# Changing an antibody Fv at its interface with the ETV6 PNT domain

The target was the PNT domain of bovine transcription factor ETV6: ALRMEEDSIRLPAHLRLQPMFWSRDDVAQWLKWAENEFSLRPIDSNTFEMNGKALLLLTKEDFRYRSPHSGDVLYELLQHILKQR

The starting Fv (numbered sequentially per chain, its residues marked HC for heavy or LC for light, the target's unmarked) was: VH: QVQLVQSGAEVKKPGASVKVSCKASGYTSTNYLINWMRQAPGQGLEWMGWIDLYNGGTTYADKFQGRVTFTLDTSISTAYMELSRLRSDDTAVYYCARTHRILPFLPSGKWGQGTLVTVSS VL: DVVMTQSPLSLPVTLGQPASISCRSSQSLLSSSDSNLLHWYLQKPGQSPQLLIYLGYIRHWGVPDRFSGSGSGTDFTLKISRVEAEDVGVYYCMQSRQLPYTFGQGTKLEIK

Here is the predicted structure of the unmutated complex.
């Protein structure tokens, strides 16, 4: 019951949990997946050293500040994932 | 690395149809849209529409509705654009480009090499 | 359809000097999440268009930092701080705020 439905996004299996339940390592793997999936500039592994609960508290401005090259895209992607609940 | 390789140049007479292919080489996924654009000689770029690799759904720009058809052959990772009832002003280079289906407003960084279609009587 | 208007249409520039290209849209390009859905491409002679800037200001991977984008809503600018020979080509702005996606007419940059 805690797992997301994956009908429109092909997330790695371990990231199919709702973002609220992502560990710090899950967030790091999500960043790597997004980098490859959207052909983003390399994202420094320590840009979002946090779990999913903390990630969900960040505003778009927080994403942009932490990652000027990718923050806007990452924010849009996270909003899309949350909407797919 | 994914590359988009298009079919070769075509010469057609008015009234004919042309079918241009766009093959994805390397890793393939259905998380993408294949967009089609064209560029008449010495002119700017024009978006024609896209096909969704996941569900085969198509969207056509109104200007081309009724004359263009996008199709897929997933067994060979190839998208097709067919333009019918060709006119001389359809002479252009036709490009395919890949965007992600969940954030389609993000532009493509990778375009095919282009296919020149010449329509002359 | 959203009309995209570029100026100038022809831009002769001395090598090493700055260049600036304007793009204006007939409607706001801000999304509901405050992203400007405006992008810049360069088409070098004989080549496919290549992405330079997306979402108004973000440089695509591999694009030199002498290229920058700015603006919001309906008015956007692409700047090249020091023009190099490899910058020759036609520059296009493109909007993805609504379908059909539309391009500006192009700005041809030449070394004079």
């Amino acid at each position: 019951a805690l797992r997301m439905e994956e009908d429109s996004i092909r997330l790695p299996a371990h990231l199919r949990l709702q973002p609220m339940f992502w560990s710090r390592d899950d967030v790091a793997q999500w960043l790597k997946w997004a980098e490859n999936e959207f052909s983003l500039r390399p994202i420094d592994s320590n840009t979002f050293e946090m779990n999913g609960k903390a990630l969900l508290l960040l505003t778009k401005e927080d994403f942009r500040y932490r990652s000027p090259h990718s923050g806007d895209v990452l924010y849009e992607l996270l909003q899309h994932i949350l909407k797919q609940r | 690395q994914v590359q988009l390789v298009q079919s070769g140049a075509e010469v057609k007479k008015p009234g004919a149809s042309v079918k241009v292919s766009c093959k994805a080489s390397g890793y393939t996924s259905t998380n993408y849209l294949i967009n089609w654009m064209r560029q008449a000689p010495g002119q700017g770029l024009e978006w024609m529409g896209w096909i969704d690799l996941y569900n085969g759904g198509t969207t056509y720009a109104d200007k081309f509705q009724g004359r263009v058809t996008f199709t897929l052959d997933t067994s060979i990772s190839t998208a097709y654009m067919e333009l019918s009832r060709l006119r001389s002003d359809d002479t252009a280079v036709y490009y395919c480009a890949r965007t992600h289906r969940i954030l389609p407003f993000l532009p493509s960084g990778k375009w095919g090499q282009g296919t020149l279609v010449t329509v002359s009587s | 359809d959203v009309v995209m208007t570029q100026s100038p249409l022809s831009l002769p520039v001395t090598l090493g000097q700055p260049a600036s290209i304007s793009c204006r849209s007939s409607q706001s390009l801000l999304s509901s999440s405050d992203s400007n859905l405006l992008h810049w491409y360069l088409q070098k002679p004989g080549q496919s268009p290549q992405l330079l800037i997306y979402l108004g200001y973000i440089r695509h991977w591999g694009v030199p930092d002498r290229f920058s984008g700015s603006g919001s809503g309906t008015d956007f600018t692409l700047k090249i701080s020091r023009v190099e020979a490899e910058d020759v080509g036609v520059y296009y702005c493109m909007q993805s705020r609504q379908l059909p996606y539309t391009f500006g007419q192009g700005t041809k940059l030449e070394i004079k």

All structures and outcomes were computed, not measured.

## LC p.Ser35Glu

This mutant scored below the starting design. In CDR-L1, LC Ser35 had hydrogen-bonded to the target's Lys60 and Glu76. Glutamate made a salt bridge with Lys60 but sat close to Asp72 and Glu76, where repulsion probably outweighed the gain.

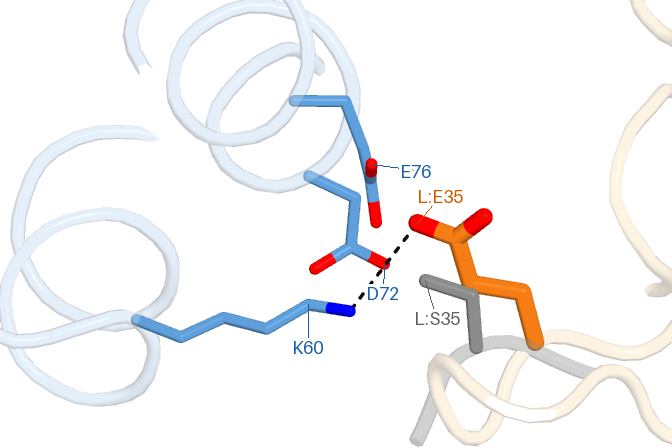
LC p.Ser35Glu, with the old side chain gray, the new one orange and target Lys60, Asp72 and Glu76 blue. Each close-up shows one of several predicted models, with close polar atoms joined by dashes; the text counts only contacts that most of the models share.

## LC p.Ser35Lys

The opposite charge also came out behind in the prediction. Lysine lay against Asp72 and formed a salt bridge with Glu76, but approached the positive Lys60. This mixed patch apparently held a repelling neighbour for either charge.

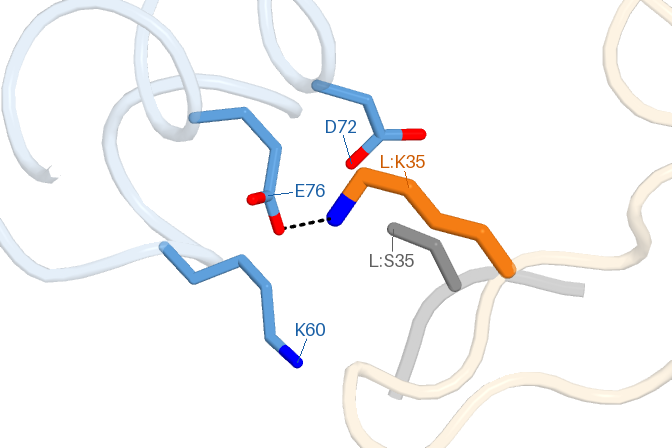
LC p.Ser35Lys among target Lys60, Asp72 and Glu76.

## HC p.Leu106Val + LC p.Arg59Gln + LC p.His60Pro

With these changes, the modelled interface deteriorated slightly. In CDR-H3, HC Leu106 had rested against Phe38 and Val73, whereas valine only grazed Val73. In CDR-L2, glutamine removed a positive charge beside Arg41, and both new residues hydrogen-bonded to that arginine, proline through its backbone. The individual effects could not be separated.

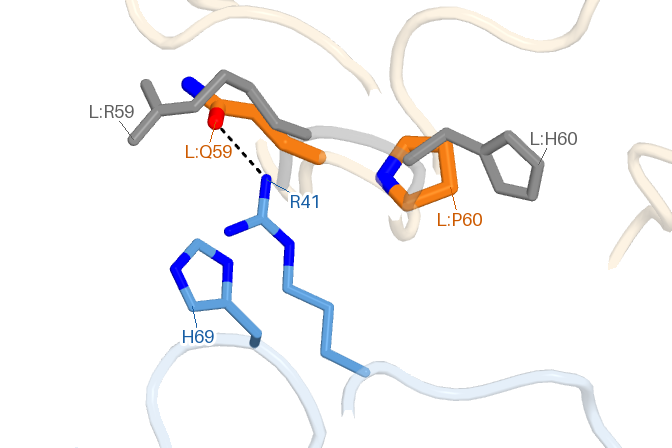
LC p.Arg59Gln + LC p.His60Pro near target Arg41 and His69.

## HC p.Asn31Glu + HC p.Phe105Tyr + LC p.Ser33Trp

This combination scored below the start. HC Glu31, in CDR-H1, traded a hydrogen bond to Glu37 for a salt bridge with Arg10. HC Tyr105 added a hydrogen bond to Glu76, and LC Trp33 kept serine's bonds while packing against Lys60 and Glu76. However, HC Leu103 lost Glu76 and Leu77, and HC Leu106 lost Phe38, suggesting that the added bulk displaced CDR-H3.

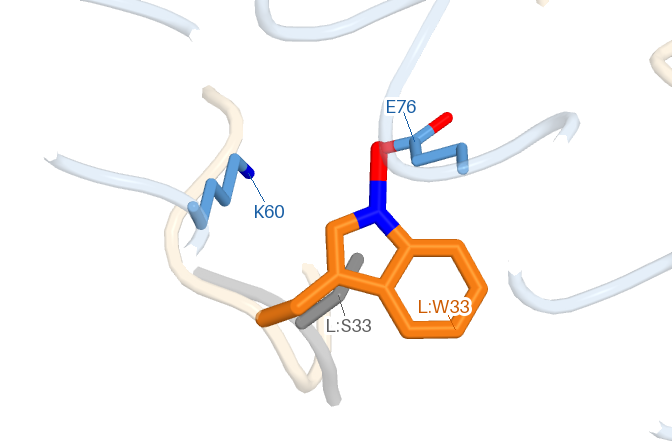
LC p.Ser33Trp beside target Lys60 and Glu76.

## LC p.Tyr54Ile

The prediction put this framework change behind the start. Tyrosine had lightly brushed Leu40, His69 and Val73; isoleucine reached only Val73. Although contacts appeared elsewhere, HC Leu106 came away from Phe38, so the ring may have helped seat the neighbouring loop.

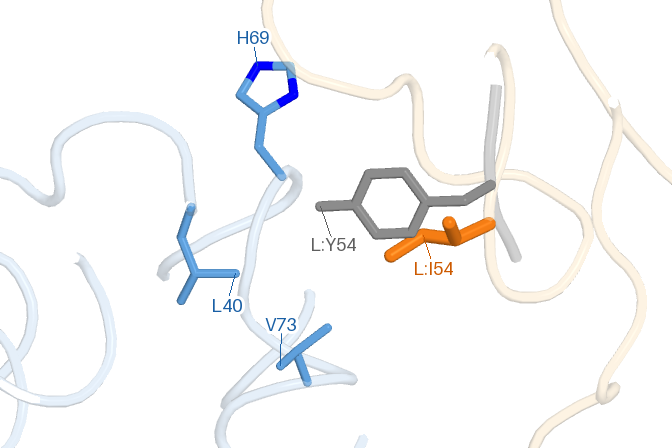
LC p.Tyr54Ile with target Leu40, His69 and Val73.

## LC p.Arg59Gln

Alone, this change scored about level with the start. Glutamine removed the like charge beside Arg41 but made only glancing contact with it and His69. The earlier slight setback therefore probably involved the accompanying changes.

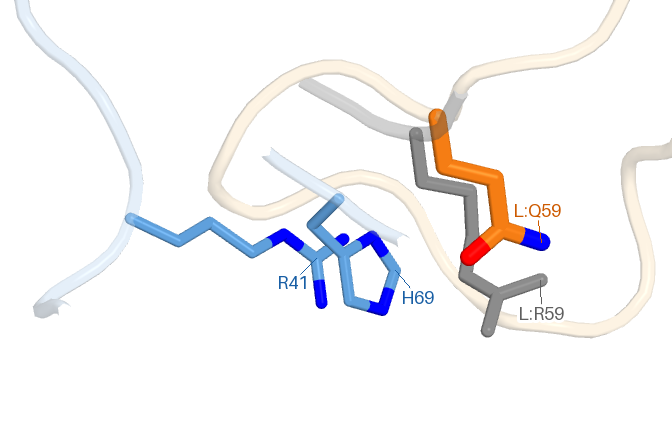
LC p.Arg59Gln near target Arg41 and His69.

## LC p.Ser35Asn

Asparagine came out slightly ahead in the prediction, giving a new best design so far. Like serine, it hydrogen-bonded to Lys60 and Glu76. A neutral amide can accept a bond from one and donate to the other without repelling either, although the unchanged contacts did not explain its edge over serine.

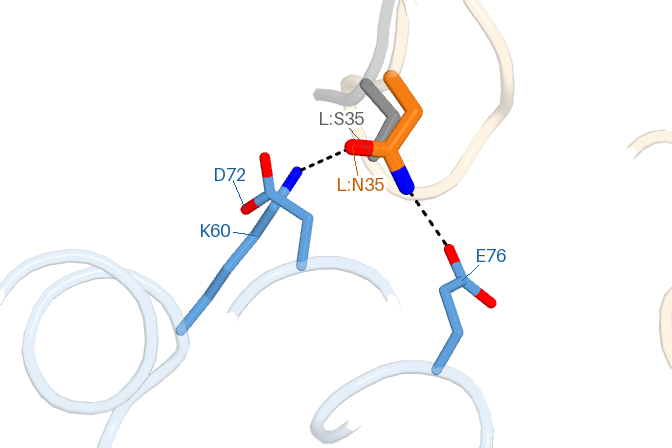
LC p.Ser35Asn among target Lys60, Asp72 and Glu76.

## HC p.Leu106Ala + LC p.Ser31Asn + LC p.Asp34Met

Added to LC p.Ser35Asn, these changes improved the modelled interface and were all carried forward. LC Asn31 hydrogen-bonded to Glu76, where serine had made no lasting contact. LC Met34 packed against Lys60, replacing aspartate's backbone hydrogen bond. HC Ala106 gave up leucine's packing and merely skimmed Phe38. Elsewhere, HC Tyr27 engaged Asn36 and Glu37, while HC Leu103 and HC Phe105 lost some packing. No single change could be credited.

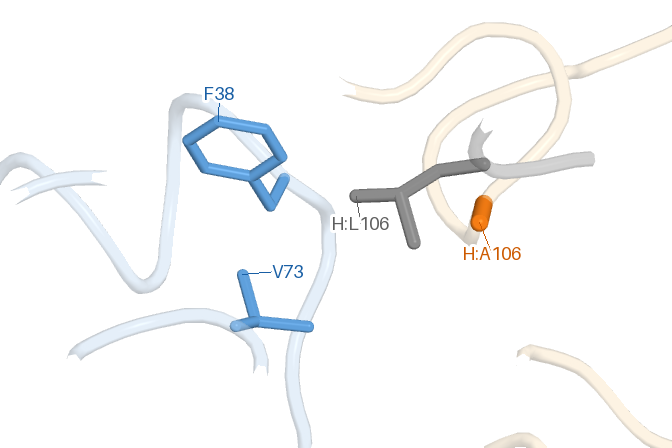
HC p.Leu106Ala beside target Phe38 and Val73.

## HC p.Ala106Ile

This mutant scored below the best design so far. Isoleucine exchanged alanine's faint contact with Phe38 for packing against Val73, but HC Tyr27 lost its packing and HC Ser29 its bond to Glu37. The larger, branched side chain may have shifted the Fv at the expense of CDR-H1.

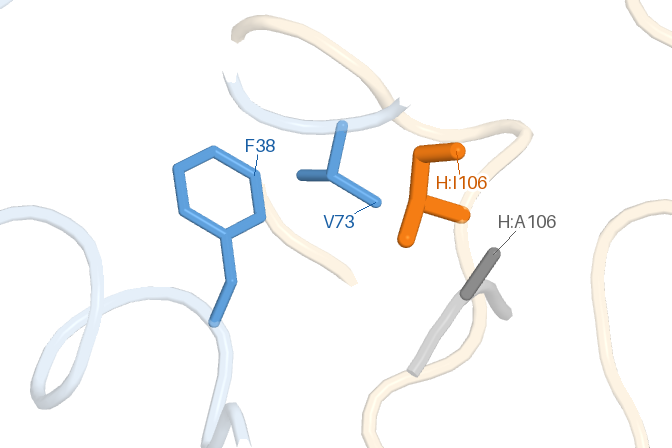
HC p.Ala106Ile beside target Phe38 and Val73.

## HC p.Tyr54Pro

The prediction hardly moved with this CDR-H2 change, which was not kept. Tyrosine had leaned on Arg10, while proline had no stable target contact. Either that packing mattered little, or a new salt bridge from HC Arg101 to Asp7 compensated.

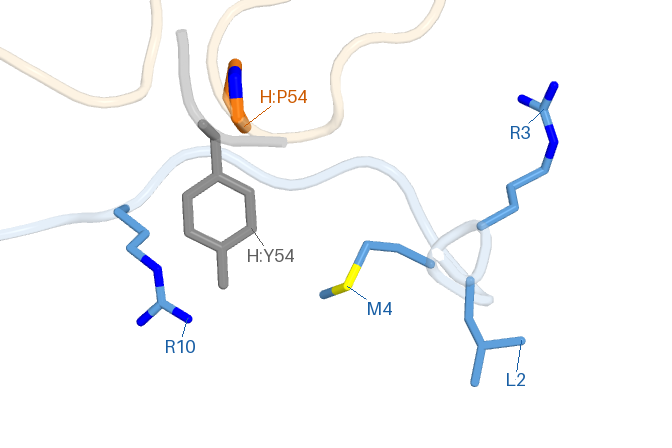
HC p.Tyr54Pro with target Leu2, Arg3, Met4 and Arg10.

## HC p.Tyr27Lys + HC p.Asn31Leu + LC p.Asn31His

Here the modelled interface deteriorated sharply. The Fv could not be placed reliably, leaving its new contacts unknown. Previously, HC Tyr27 and HC Asn31 had hydrogen-bonded to Glu37, the latter also to the Arg10 backbone, and LC Asn31 to Glu76. Disturbing the partners of both glutamates together was a plausible cause.

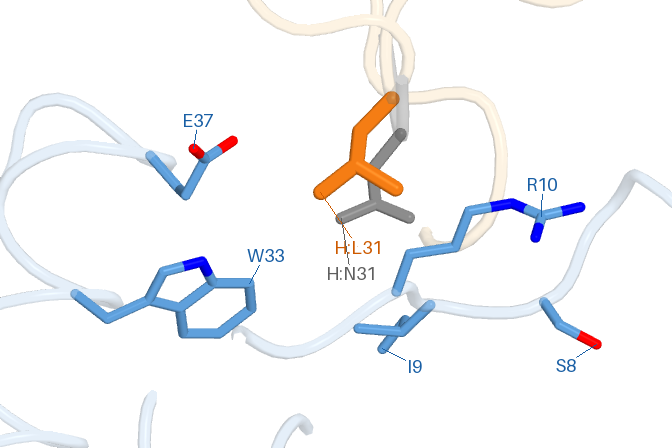
HC p.Asn31Leu with target Ser8, Ile9, Arg10, Trp33 and Glu37.

## HC p.His100Ile + HC p.Leu103Asn + LC p.Tyr57Arg

This mutant fell far behind in the prediction, with no trustworthy arrangement of the complex. HC His100 had bonded to Glu37 and nestled against Ile9 and Phe38, HC Leu103 had covered Val73 and Glu76, and LC Tyr57 had bonded to Arg64 and Asp72. Isoleucine's side chain cannot hydrogen-bond, asparagine offers little nonpolar surface, and arginine could repel Arg64. Any of these might have contributed.

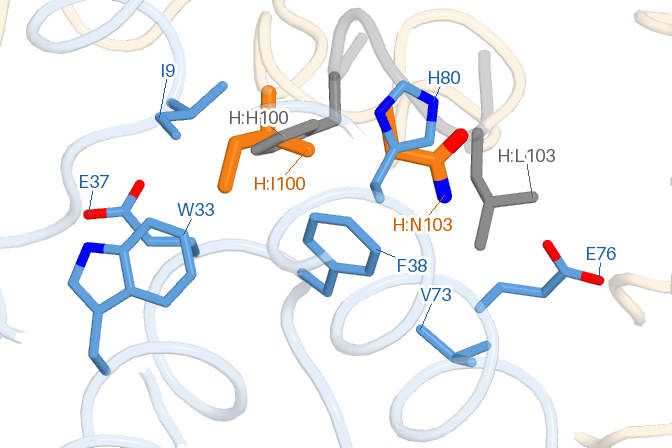
HC p.His100Ile + HC p.Leu103Asn with target Ile9, Glu37, Phe38, Val73 and Glu76.

## HC p.Ser29Asn + LC p.Met34Asp + LC p.Tyr57Lys

Together these scored below the best design so far. HC Asn29 preserved serine's bond to Glu37, but HC Tyr27 lost its hold on Asn36 and Glu37. LC Asp34 reverted from packing against Lys60 to a backbone bond. LC Lys57 replaced tyrosine's hydrogen bonds with a salt bridge to Asp72 and a like charge near Arg64, possibly repeating the conflict at LC position 35.

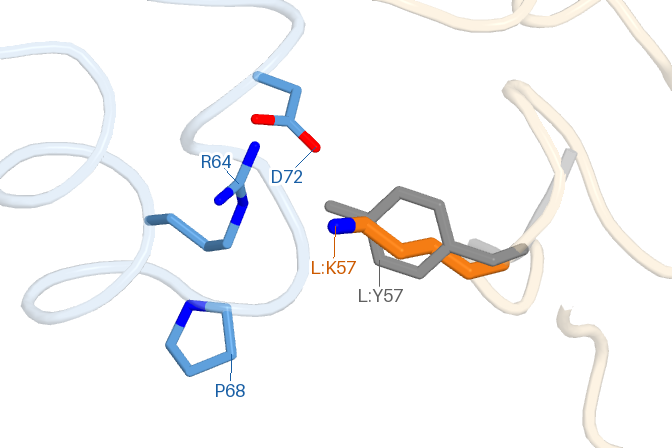
LC p.Tyr57Lys near target Arg64, Pro68 and Asp72.

## LC p.Ser33Thr

The modelled interface improved slightly, and this mutant became the best design so far. Threonine retained serine's backbone bond to Lys60 and its hydrogen bond to Glu76, while adding packing against Tyr75, Glu76 and Gln79. Its extra methyl group probably filled a little space without sacrificing the hydroxyl's role.

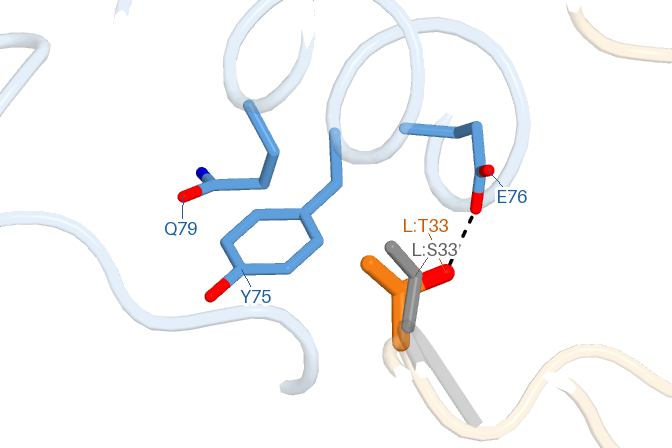
LC p.Ser33Thr beside target Tyr75, Glu76 and Gln79.

## LC p.Arg59Gln in the LC Thr33 background

This change again scored about the same as the best design so far and was left out. Glutamine hydrogen-bonded to Arg41, which arginine had already engaged through its backbone. Any repulsion between the two arginines seemed to cost little.

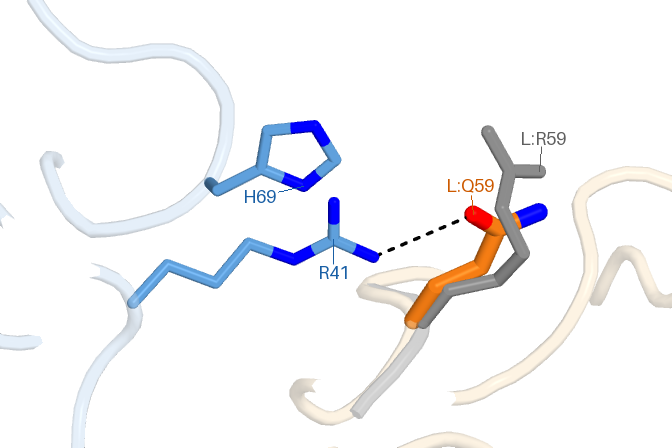
LC p.Arg59Gln with target Arg41 and His69.

## HC p.Tyr27Thr

Threonine came out roughly even in the prediction and was not adopted. Tyrosine's contacts with Asn36 and Glu37 disappeared, with no steady replacement at that position. New hydrogen bonds, including HC Tyr32 to Glu37 and HC Tyr54 to Arg10, may have made up the difference.

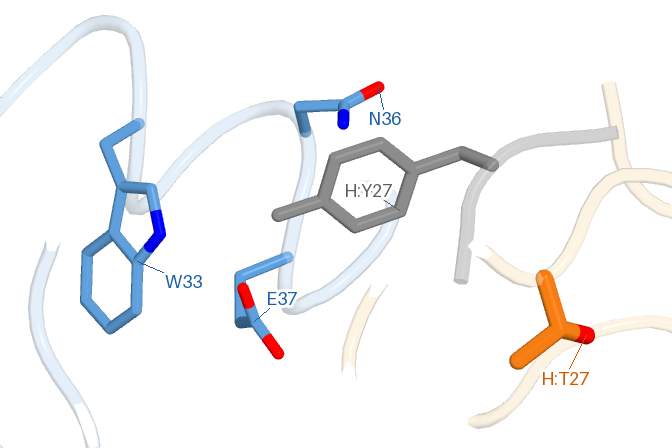
HC p.Tyr27Thr near target Trp33, Asn36 and Glu37.

## The final design and what the target favored

The overall best design carried HC p.Leu106Ala + LC p.Ser31Asn + LC p.Ser33Thr + LC p.Asp34Met + LC p.Ser35Asn. It scored far above the start, with a confidently predicted interface.

Its sequence was: VH: QVQLVQSGAEVKKPGASVKVSCKASGYTSTNYLINWMRQAPGQGLEWMGWIDLYNGGTTYADKFQGRVTFTLDTSISTAYMELSRLRSDDTAVYYCARTHRILPFAPSGKWGQGTLVTVSS VL: DVVMTQSPLSLPVTLGQPASISCRSSQSLLNSTMNNLLHWYLQKPGQSPQLLIYLGYIRHWGVPDRFSGSGSGTDFTLKISRVEAEDVGVYYCMQSRQLPYTFGQGTKLEIK

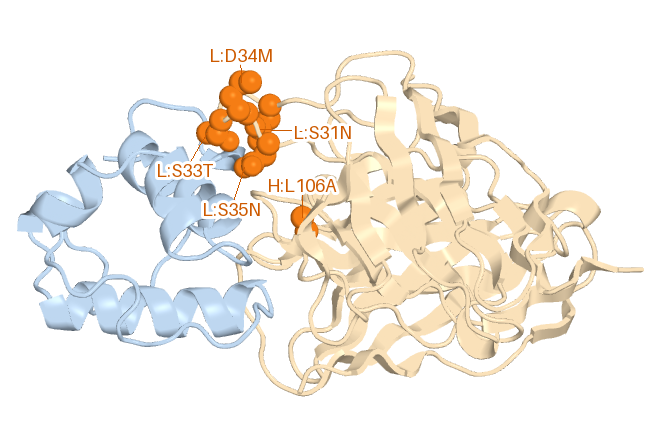
The final complex, with the target pale blue, the Fv pale orange and side chains differing from the start as orange spheres.

The predictions favored neutral hydrogen-bonding groups around two target glutamates. LC Asn31, LC Thr33 and LC Asn35 surrounded Glu76, the last two also reaching Lys60, while CDR-H1 and HC His100 held Glu37. LC Tyr57 similarly bridged Arg64 and Asp72.

Nonpolar CDR-H3 residues supplied the central packing: HC Ile102, HC Leu103 and HC Pro107 covered the patch around Phe38, Leu40, Val73 and Leu77. At HC position 106, small alanine was preferred to isoleucine. HC Tyr27, HC Tyr54 and LC Arg59 each tolerated the replacement tried alone.

The predictions argued against either charge at LC position 35 and against exchanging the LC Tyr54 ring for isoleucine. Less certainly, because the changes came in groups, they disfavored a bulky LC residue 33, a positive LC residue 57, and replacing several partners of Glu37 and Glu76 at once.